Target: SnoaL-like domain-containing protein from Mycobacterium
Target sequence: MGDAAEGQVVERYLECLAAHDWDGLADTIAEEGLTREGPFCDAVEGKARYIAFLRKACTALEGHRLHVRRVSHVDSRVSYAELSETFDVDGVATTWPECILFERDDDGLISHVSVFFKQRPAGA
Starting binder sequence: SKNEISERKLKSLVPIVFIFMGLDPDDPDEYDKKKEKIKELVREIWKETGDVLIVIREVLRELQ

Folding the sequences together gives this model.
């Protein structure tokens, strides 16, 4: 409890993502060895490639914003975030409900990000 | 039933698909070729589903 606000790198990552603060987000990421597994089994390796991907994604996802429901810390290495990301397509809000698995290295920096989307049933 | 996609919605969805595919816009042959196929798939799947998230998922699945 006492260091929750100071040691919560995952919450800082999410705050920076919501603010599109790429410099701040970069400070939460391990300099070496970062891996990301995306919701379509798409992979990104490396801090610089991941930041570039995030910048591009948030630009293409018009009006991108997110809402974090809960961050749960299993231990010093593993955390899960339940959230939704919302963006506009031709002026209509579209929301992706998701879960993100975070892993941290020995220095407490994020070294793995795995993103899971909820699936939607087909139309009619 | 069918859903007709507006050109504005099509223009919004194509970049999203490109980014999640990891396409390189600096490679004009690959980019231009995949752009038109992506547009075709977006139109086709939108017609069947009328759902943004299903379109993105299914287009990516088809192109992977």
């Amino acid at each position: 409890m006492g260091d929750a606000a100071e040691g919560q790198v995952v919450e800082r990552y999410l705050e920076c993502l919501a603010a599109h603060d790429w410099d701040g987000l970069a400070d939460t990421i391990a300099e070496e060895g970062l891996t990301r597994e995306g919701p379509f089994c798409d992979a990104v390796e490396g801090k610089a490639r991941y930041i570039a991907f995030l910048r591009k994604a948030c630009t293409a996802l018009e009006g991108h914003r997110l809402h974090v429901r809960r961050v749960s810390h299993v231990d010093s290495r593993v955390s899960y975030a339940e959230l939704s990301e919302t963006f506009d397509v031709d002026g209509v809000a579209t929301t992706w409900p998701e879960c993100i698995l975070f892993e941290r290295d020995d220095d407490g920096l994020i070294s793995h990000v795995s993103v899971f989307f909820k699936q939607r049933p087909a139309g009619a | 039933s069918k859903n007709e996609i507006s050109e504005r919605k099509l223009k919004s969805l194509v970049p999203i698909v490109f980014i999640f595919m990891g396409l390189d816009p600096d490679d004009p042959d690959e980019y231009d070729k995949k752009k038109e196929k992506i547009k075709e798939l977006v139109r086709e799947i939108w017609k069947e589903t009328g759902d943004v998230l299903i379109v993105i998922r299914e287009v990516l699945r088809e192109l992977q």

All the structures here, and the direction of every change in binding, were computed; none was confirmed by measurement.

## Candidate 1: S12R

S12R against the target: predicted unfavorable. The starting design stayed the running best. Ser12, on the binder's first helix, had rested against the target's Val89. Arg12 gave up that contact and only grazed the target's Glu62. A likely reason is that the long, charged side chain never formed a firm pairing with the acid to repay what was lost.

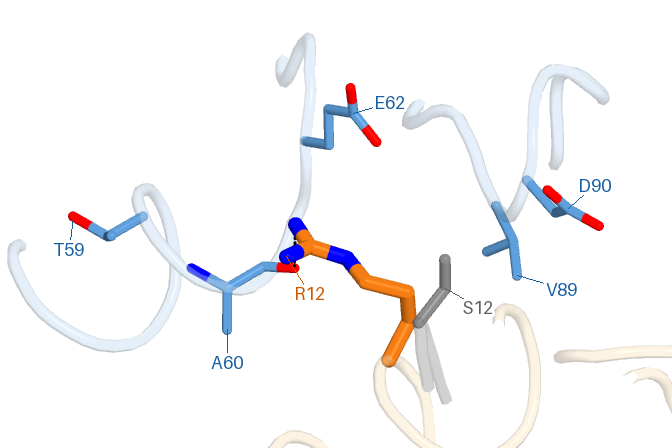
S12R, with the old side chain in gray, the new one in orange and the target's Thr59, Ala60, Glu62, Val89 and Asp90 in blue. In every panel, a dashed line is a polar contact in that particular model; only those that persist from model to model count as bonds in the text.

## Candidate 2: K9F + I16L + D51N

As for K9F + I16L + D51N, the binder ended up binding better, by prediction, and the triple mutant became the running best. On the first helix, Lys9 had packed against the target's Val89; Phe9 covered both Val89 and Asp90. Leu16 kept Ile16's contacts with the target's Ala60 and Leu61, and exchanged Phe87 for Ala57. In a loop, Asp51 had formed a salt bridge with the target's Arg120, which Asn51 barely touched.

The whole pose also shifted. The binder's Arg8 lost its salt bridge with the target's Asp90, while Trp46 gained contact with Val89, Val52 with Trp96, and Leu53 with Phe40. The added nonpolar contact may have outweighed the lost charge pairs, but the three mutations came together and none can be credited alone.

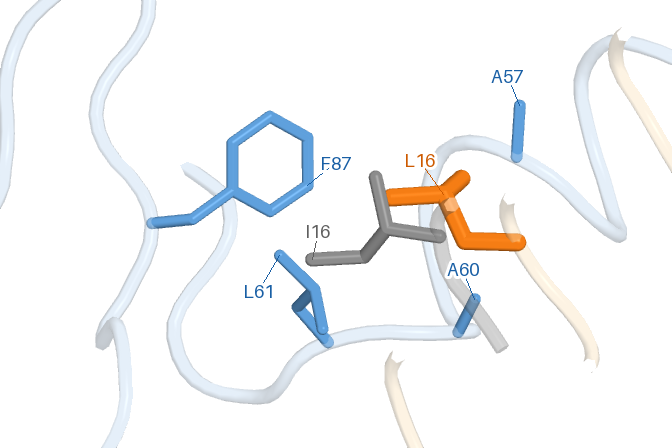
I16L, shown with the target's Ala57, Ala60, Leu61 and Phe87.

## Candidate 3: T49Y

Probably, T49Y left the binder holding the target just as tightly, so it was not carried forward. Thr49, on the second helix, had packed against the target's Ala122. Tyr49 was modelled with a hydrogen bond between its own backbone and that of the target's Gly123, a contact that does not depend on the new ring. Elsewhere, the binder's Phe9 gained contact with Leu61 and Arg57 lost a hydrogen bond to Gln119. These small gains and losses may simply have offset one another.

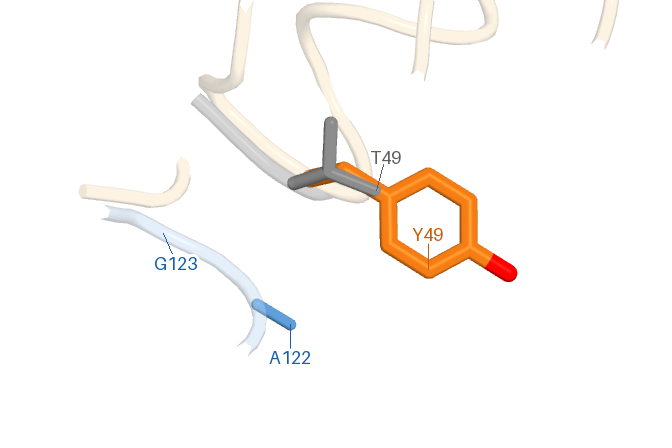
T49Y, shown with the target's Ala122 and Gly123.

## Candidate 4: S12R

S12R, now tried on the shifted pose, against the target: predicted favorable. It became the running best. Here Ser12 had only brushed the target's Ala60 and Leu61. Arg12 packed against Glu62, formed a salt bridge with it, and used its side chain to hydrogen-bond to the backbone of Ala60. The binder's Phe9 also gained contact with Leu61, while Arg57 lost its hydrogen bond to Gln119. The likely reason for the gain is charge: a positive side chain now paired fully with a negative one. The same mutation had fared differently in the original pose, so its value seems to depend on its surroundings.

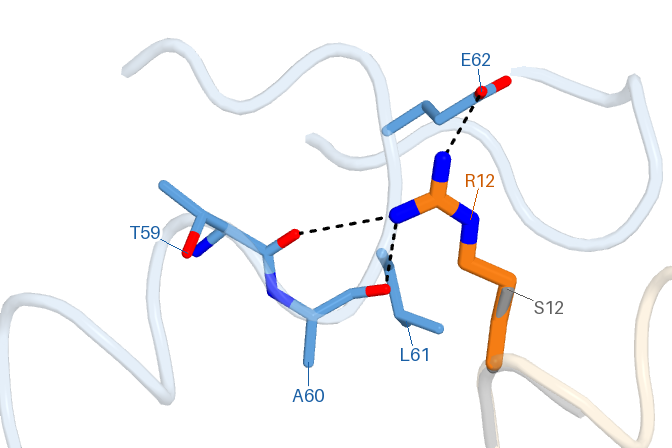
S12R on the later design, shown with the target's Thr59, Ala60, Leu61 and Glu62.

## Candidate 5: L13I

As for L13I, the binder ended up binding far worse, by prediction, and the mutation was dropped. Leu13, on the first helix, had made only slight contact with the target's Leu61, and Ile13 made none that lasted. The binder's Asp26 even gained a salt bridge with the target's Lys56. So small a loss of contact does not explain so large a drop, and the cause remains open.

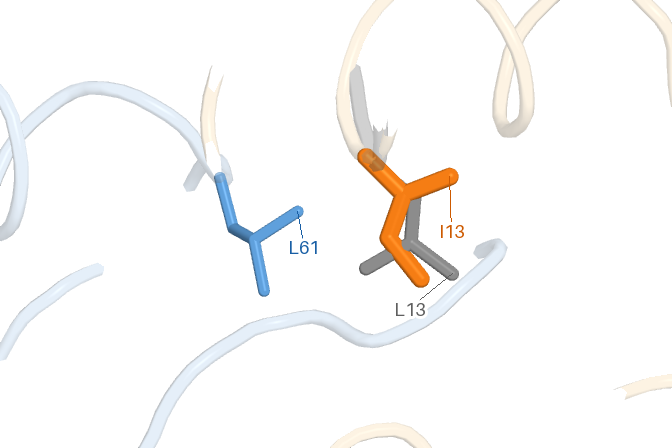
L13I, shown with the target's Leu61.

## Candidate 6: L16V + T49Q + L53F

Probably, L16V + T49Q + L53F left the binder holding the target far less tightly, and the running best stood. On the first helix, Leu16 had touched the target's Ala57, Ala60 and Leu61; the shorter Val16 kept only Leu61. Thr49 had shared a backbone-to-backbone hydrogen bond with Gly123, and Gln49 held no steady contact. On the third helix, Phe53 kept Leu53's contacts with Phe40 and Phe117 but exchanged Trp96 for Gln119. Lost contact at positions 16 and 49 may have contributed, though the combination cannot say how much each mattered.

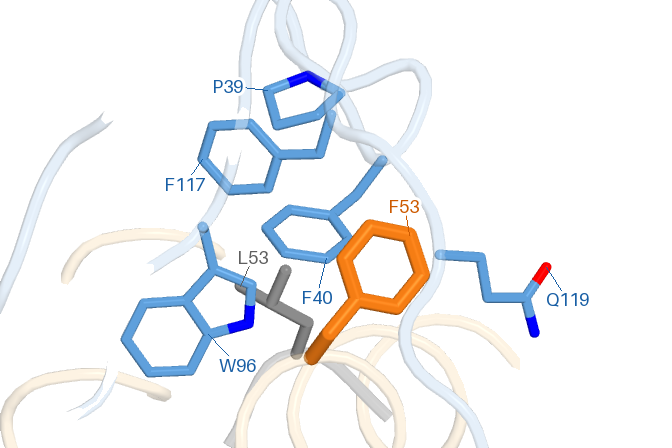
L53F, shown with the target's Pro39, Phe40, Trp96, Phe117 and Gln119.

## Candidate 7: L16I + I19F + R57H

L16I + I19F + R57H against the target: predicted strongly unfavorable. The running best was kept. Before the change, Leu16 had packed against the target's Ala57, Ala60 and Leu61, Ile19 against Phe53, Lys56 and Ala57, and Arg57 against Phe40. With all three replaced, the model no longer placed the binder reliably, so there are no new contacts to interpret. The larger Phe19 may have fitted poorly where Ile19 had sat, but the trial cannot separate the three mutations.

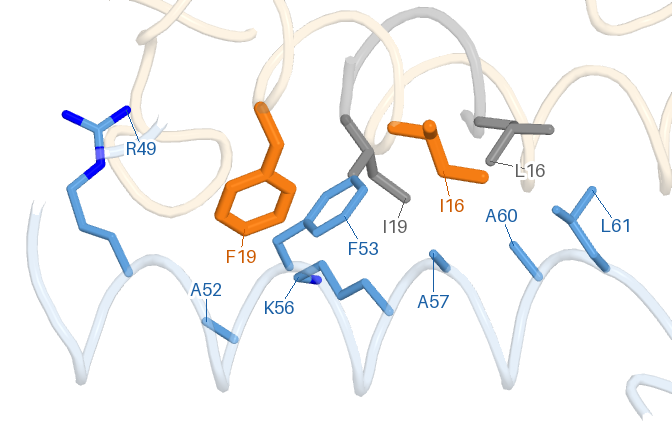
L16I and I19F, shown with the target's Arg49, Ala52, Phe53, Lys56, Ala57, Ala60 and Leu61.

## Candidate 8: N3Y

As for N3Y, the binder ended up binding better, by prediction, and the mutation joined the running best. Asn3, in the loop before the first helix, had held no steady contact with the target. Tyr3 packed against Gly123. Elsewhere, the backbone of the binder's Ser6 gained a hydrogen bond to Asp90, Arg12 gained contact with Leu61, and the side chain of Asn51 hydrogen-bonded to the backbone of Arg120. A plausible reason is that the large aromatic ring added contact where the small polar side chain had offered none.

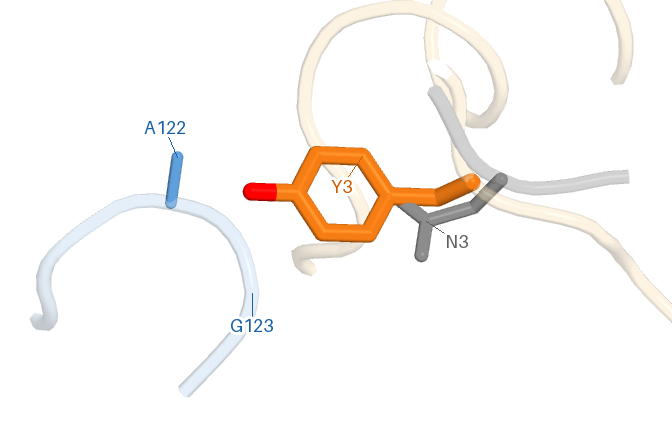
N3Y, shown with the target's Ala122 and Gly123.

## Candidate 9: L53F

Probably, L53F left the binder holding the target about as tightly as before, and it was not carried forward. Leu53, on the third helix, had packed against the target's Phe40, Trp96 and Phe117. Phe53 touched the same three residues. Both side chains are large and nonpolar, which may be why the exchange made little difference.

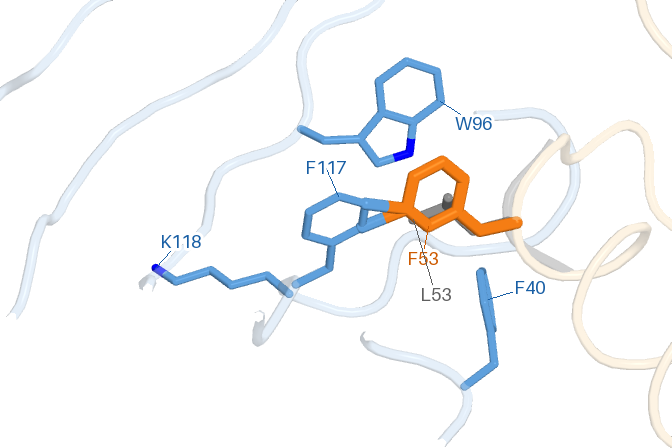
L53F, shown with the target's Phe40, Trp96, Phe117 and Lys118.

## Candidate 10: R12Y

R12Y against the target: predicted unfavorable. Arg12 stayed in the running best. Tyr12 still packed against the target's Leu61 and Glu62 and hydrogen-bonded to Glu62, but the salt bridge and the hydrogen bond to the backbone of Ala60 were gone. The binder's Ser6 also lost its backbone hydrogen bond to Asp90, and Trp46 its contact with Val89. Tyrosine carries no positive charge to pair with the acid, which probably accounts for part of the loss.

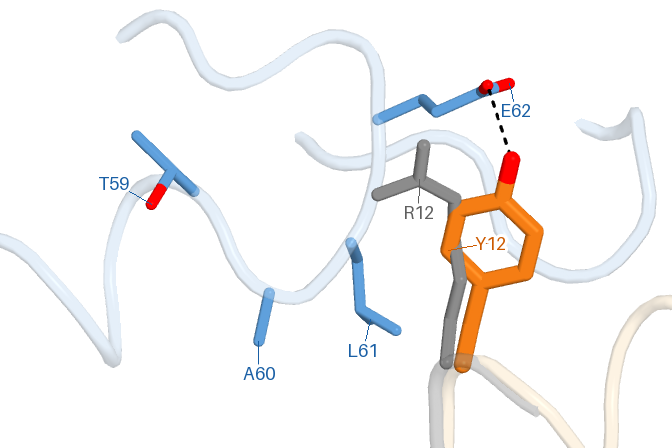
R12Y, shown with the target's Thr59, Ala60, Leu61 and Glu62.

## Candidate 11: D26P

As for D26P, the binder ended up binding far worse, by prediction, and the mutation was rejected. Asp26, in a loop, had only skimmed the target's Lys56. With Pro26 the model gave no dependable placement, so the contacts offer no explanation. Proline restricts the backbone, and a disturbed loop is one possible cause.

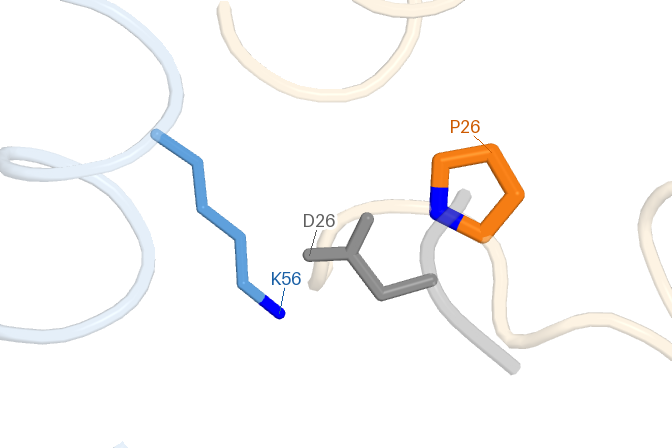
D26P, laid onto the earlier design's pose, with the target's Lys56.

## Candidate 12: R57Q

Probably, R57Q left the binder holding the target just as tightly, and the running best was unchanged. Arg57, on the third helix, had packed against the target's Phe40, and so did Gln57. The positive charge had no acidic partner here, which may be why its loss cost little.

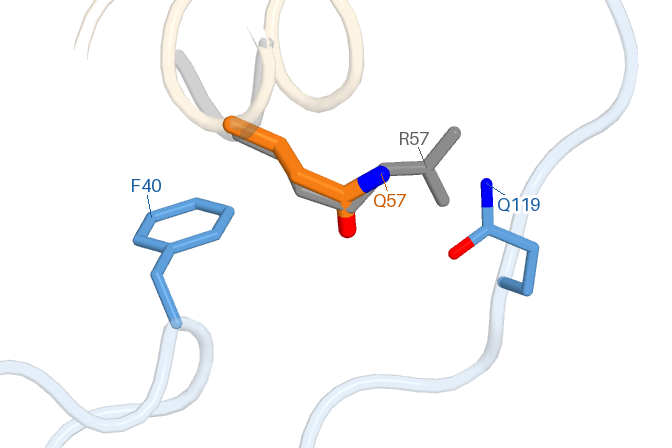
R57Q, shown with the target's Phe40 and Gln119.

## Candidate 13: K37R + I54R + R57Q

K37R + I54R + R57Q against the target: no predicted effect to speak of. The running best remained. Neither Lys37 on the second helix nor Ile54 on the third had held steady contact with the target, and their arginine replacements held none either. Gln57 again packed against Phe40. With the contacts unchanged, a neutral result is unsurprising.

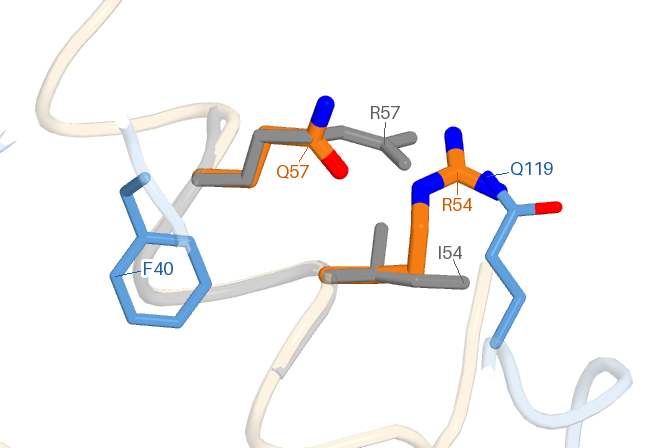
I54R and R57Q, shown with the target's Phe40 and Gln119.

## Candidate 14: K2R + L53F + L60M

As for K2R + L53F + L60M, the binder ended up binding about as well as before, by prediction, and nothing was carried forward. Position 2, in the leading loop, had no steady contact with either residue. Phe53 kept Phe40 and Phe117 but exchanged the target's Trp96 for Pro39. On the third helix, Met60 packed against Phe40 as Leu60 had. The nonpolar character of both contact positions was preserved, which may explain the even result.

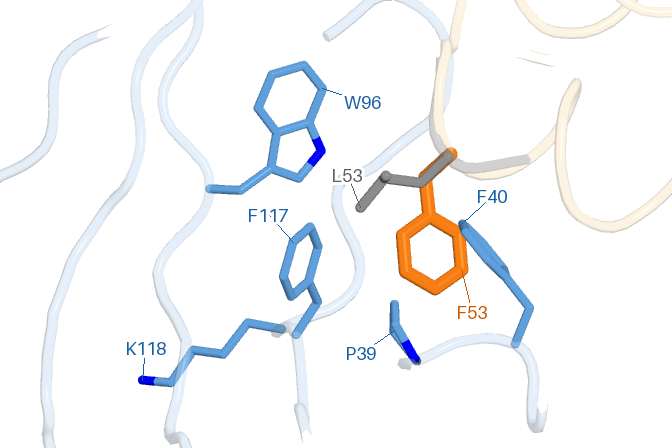
L53F, shown with the target's Pro39, Phe40, Trp96, Phe117 and Lys118.

## Candidate 15: R8W + I19L + I56L

Probably, R8W + I19L + I56L left the binder holding the target less tightly, so the running best stood. Arg8, on the first helix, had formed a salt bridge with the target's Glu62; Trp8 packed against Asp90 and Gly91 instead. Leu19 kept Ile19's contacts with Phe53, Lys56 and Ala57, and Leu56 kept Ile56's contact with Phe40. The binder's Arg12 lost its contacts with Ala60 and Leu61, and Ser6 its backbone hydrogen bond to Asp90, although Asp26 gained a salt bridge with Lys56. The lost charge pair at position 8 is a reasonable suspect, but not an isolated one.

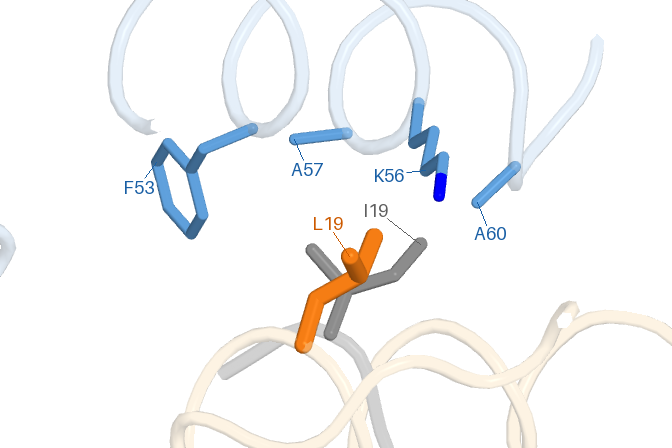
I19L, shown with the target's Phe53, Lys56, Ala57 and Ala60.

## Candidate 16: F20A

F20A against the target: predicted strongly unfavorable. Phe20 was retained. At the end of the first helix, it had packed against the target's Phe40 and Phe53. Ala20 lost both and barely met Asp42, while the binder's Asp26 gained a salt bridge with Lys56. The likely reason is size: alanine is too small to replace the aromatic ring's nonpolar contact.

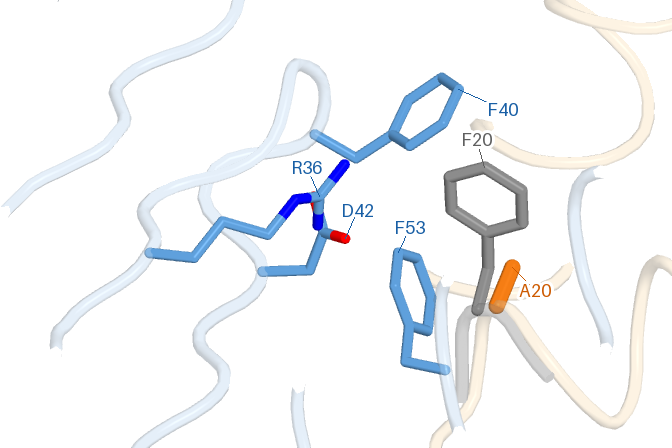
F20A, shown with the target's Arg36, Phe40, Asp42 and Phe53.

## Candidate 17: F9R + N51S + R57L

As for F9R + N51S + R57L, the binder ended up binding far worse, by prediction, and the running best was kept. Phe9 had packed against the target's Leu61, Val89 and Asp90, the side chain of Asn51 had hydrogen-bonded to the backbone of Arg120 and Pro121, and Arg57 had packed against Phe40. The model did not place this triple mutant dependably. Putting a charge where Phe9 had met nonpolar residues may have hurt, but the trial cannot isolate it.

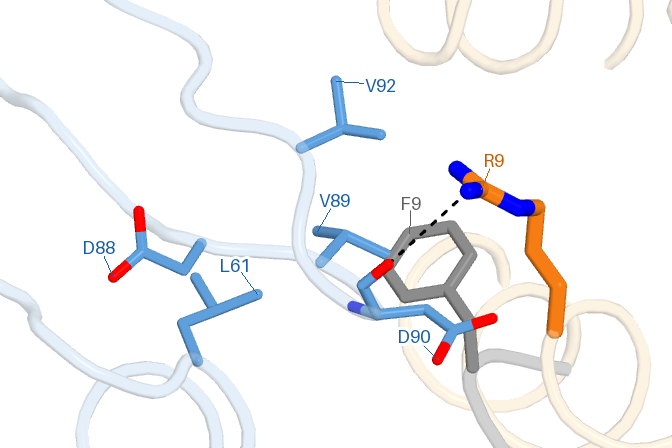
F9R, shown with the target's Leu61, Asp88, Val89, Asp90 and Val92.

## The best design and what this target wants

The best design overall was the one reached with N3Y. It combined N3Y, K9F, S12R, I16L and D51N, and was predicted to bind far better than the start.

Final binder sequence: SKYEISERFLKRLVPLVFIFMGLDPDDPDEYDKKKEKIKELVREIWKETGNVLIVIREVLRELQ

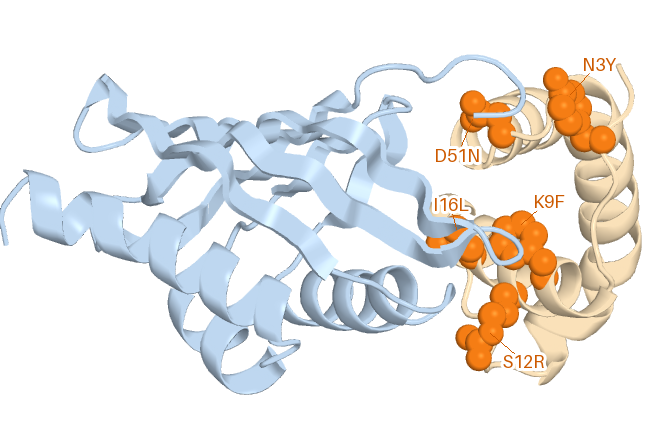
The whole final complex, with the target in pale blue, the binder in pale orange and the side chains that differ from the start as orange spheres.

The predictions favor a binder that lays nonpolar side chains over the target's nonpolar patches and places positive charge beside its acids. Phe20 is the clearest anchor: it covers the target's Phe40 and Phe53, and cutting it to alanine was costly. Position 53 needs a large nonpolar side chain, and leucine and phenylalanine served about equally when exchanged alone. Ile19, Ile56 and Leu60 add to the same kind of contact, and methionine at 60 appeared tolerable.

Nearer the target's Leu61 and Val89, the best design has Phe9 and Leu16. Both arrived in a group, and their replacements were also tested only in groups, so the preference for them is tentative.

Position 12 favors arginine, which pairs with the target's Glu62, but only once the pose lets it reach; tyrosine did worse. Arg8 pairs with the same acid, and its replacement by tryptophan came in a weaker group. At position 3, a tyrosine against Gly123 was preferred to asparagine. Asn51 reaches the backbone of Arg120 and Pro121, though its own share of the gain is unknown.

Positions 13 and 26 deserve caution: L13I and D26P were both predicted to be very harmful, for reasons the contacts do not show. Position 57 accepts glutamine in place of arginine, and positions 2, 37 and 54, which lack steady contact, look open to change. What to avoid, then, is shrinking the aromatic anchor, giving up the charge pair at position 12, and assuming that a mutation judged in one pose will behave the same in another.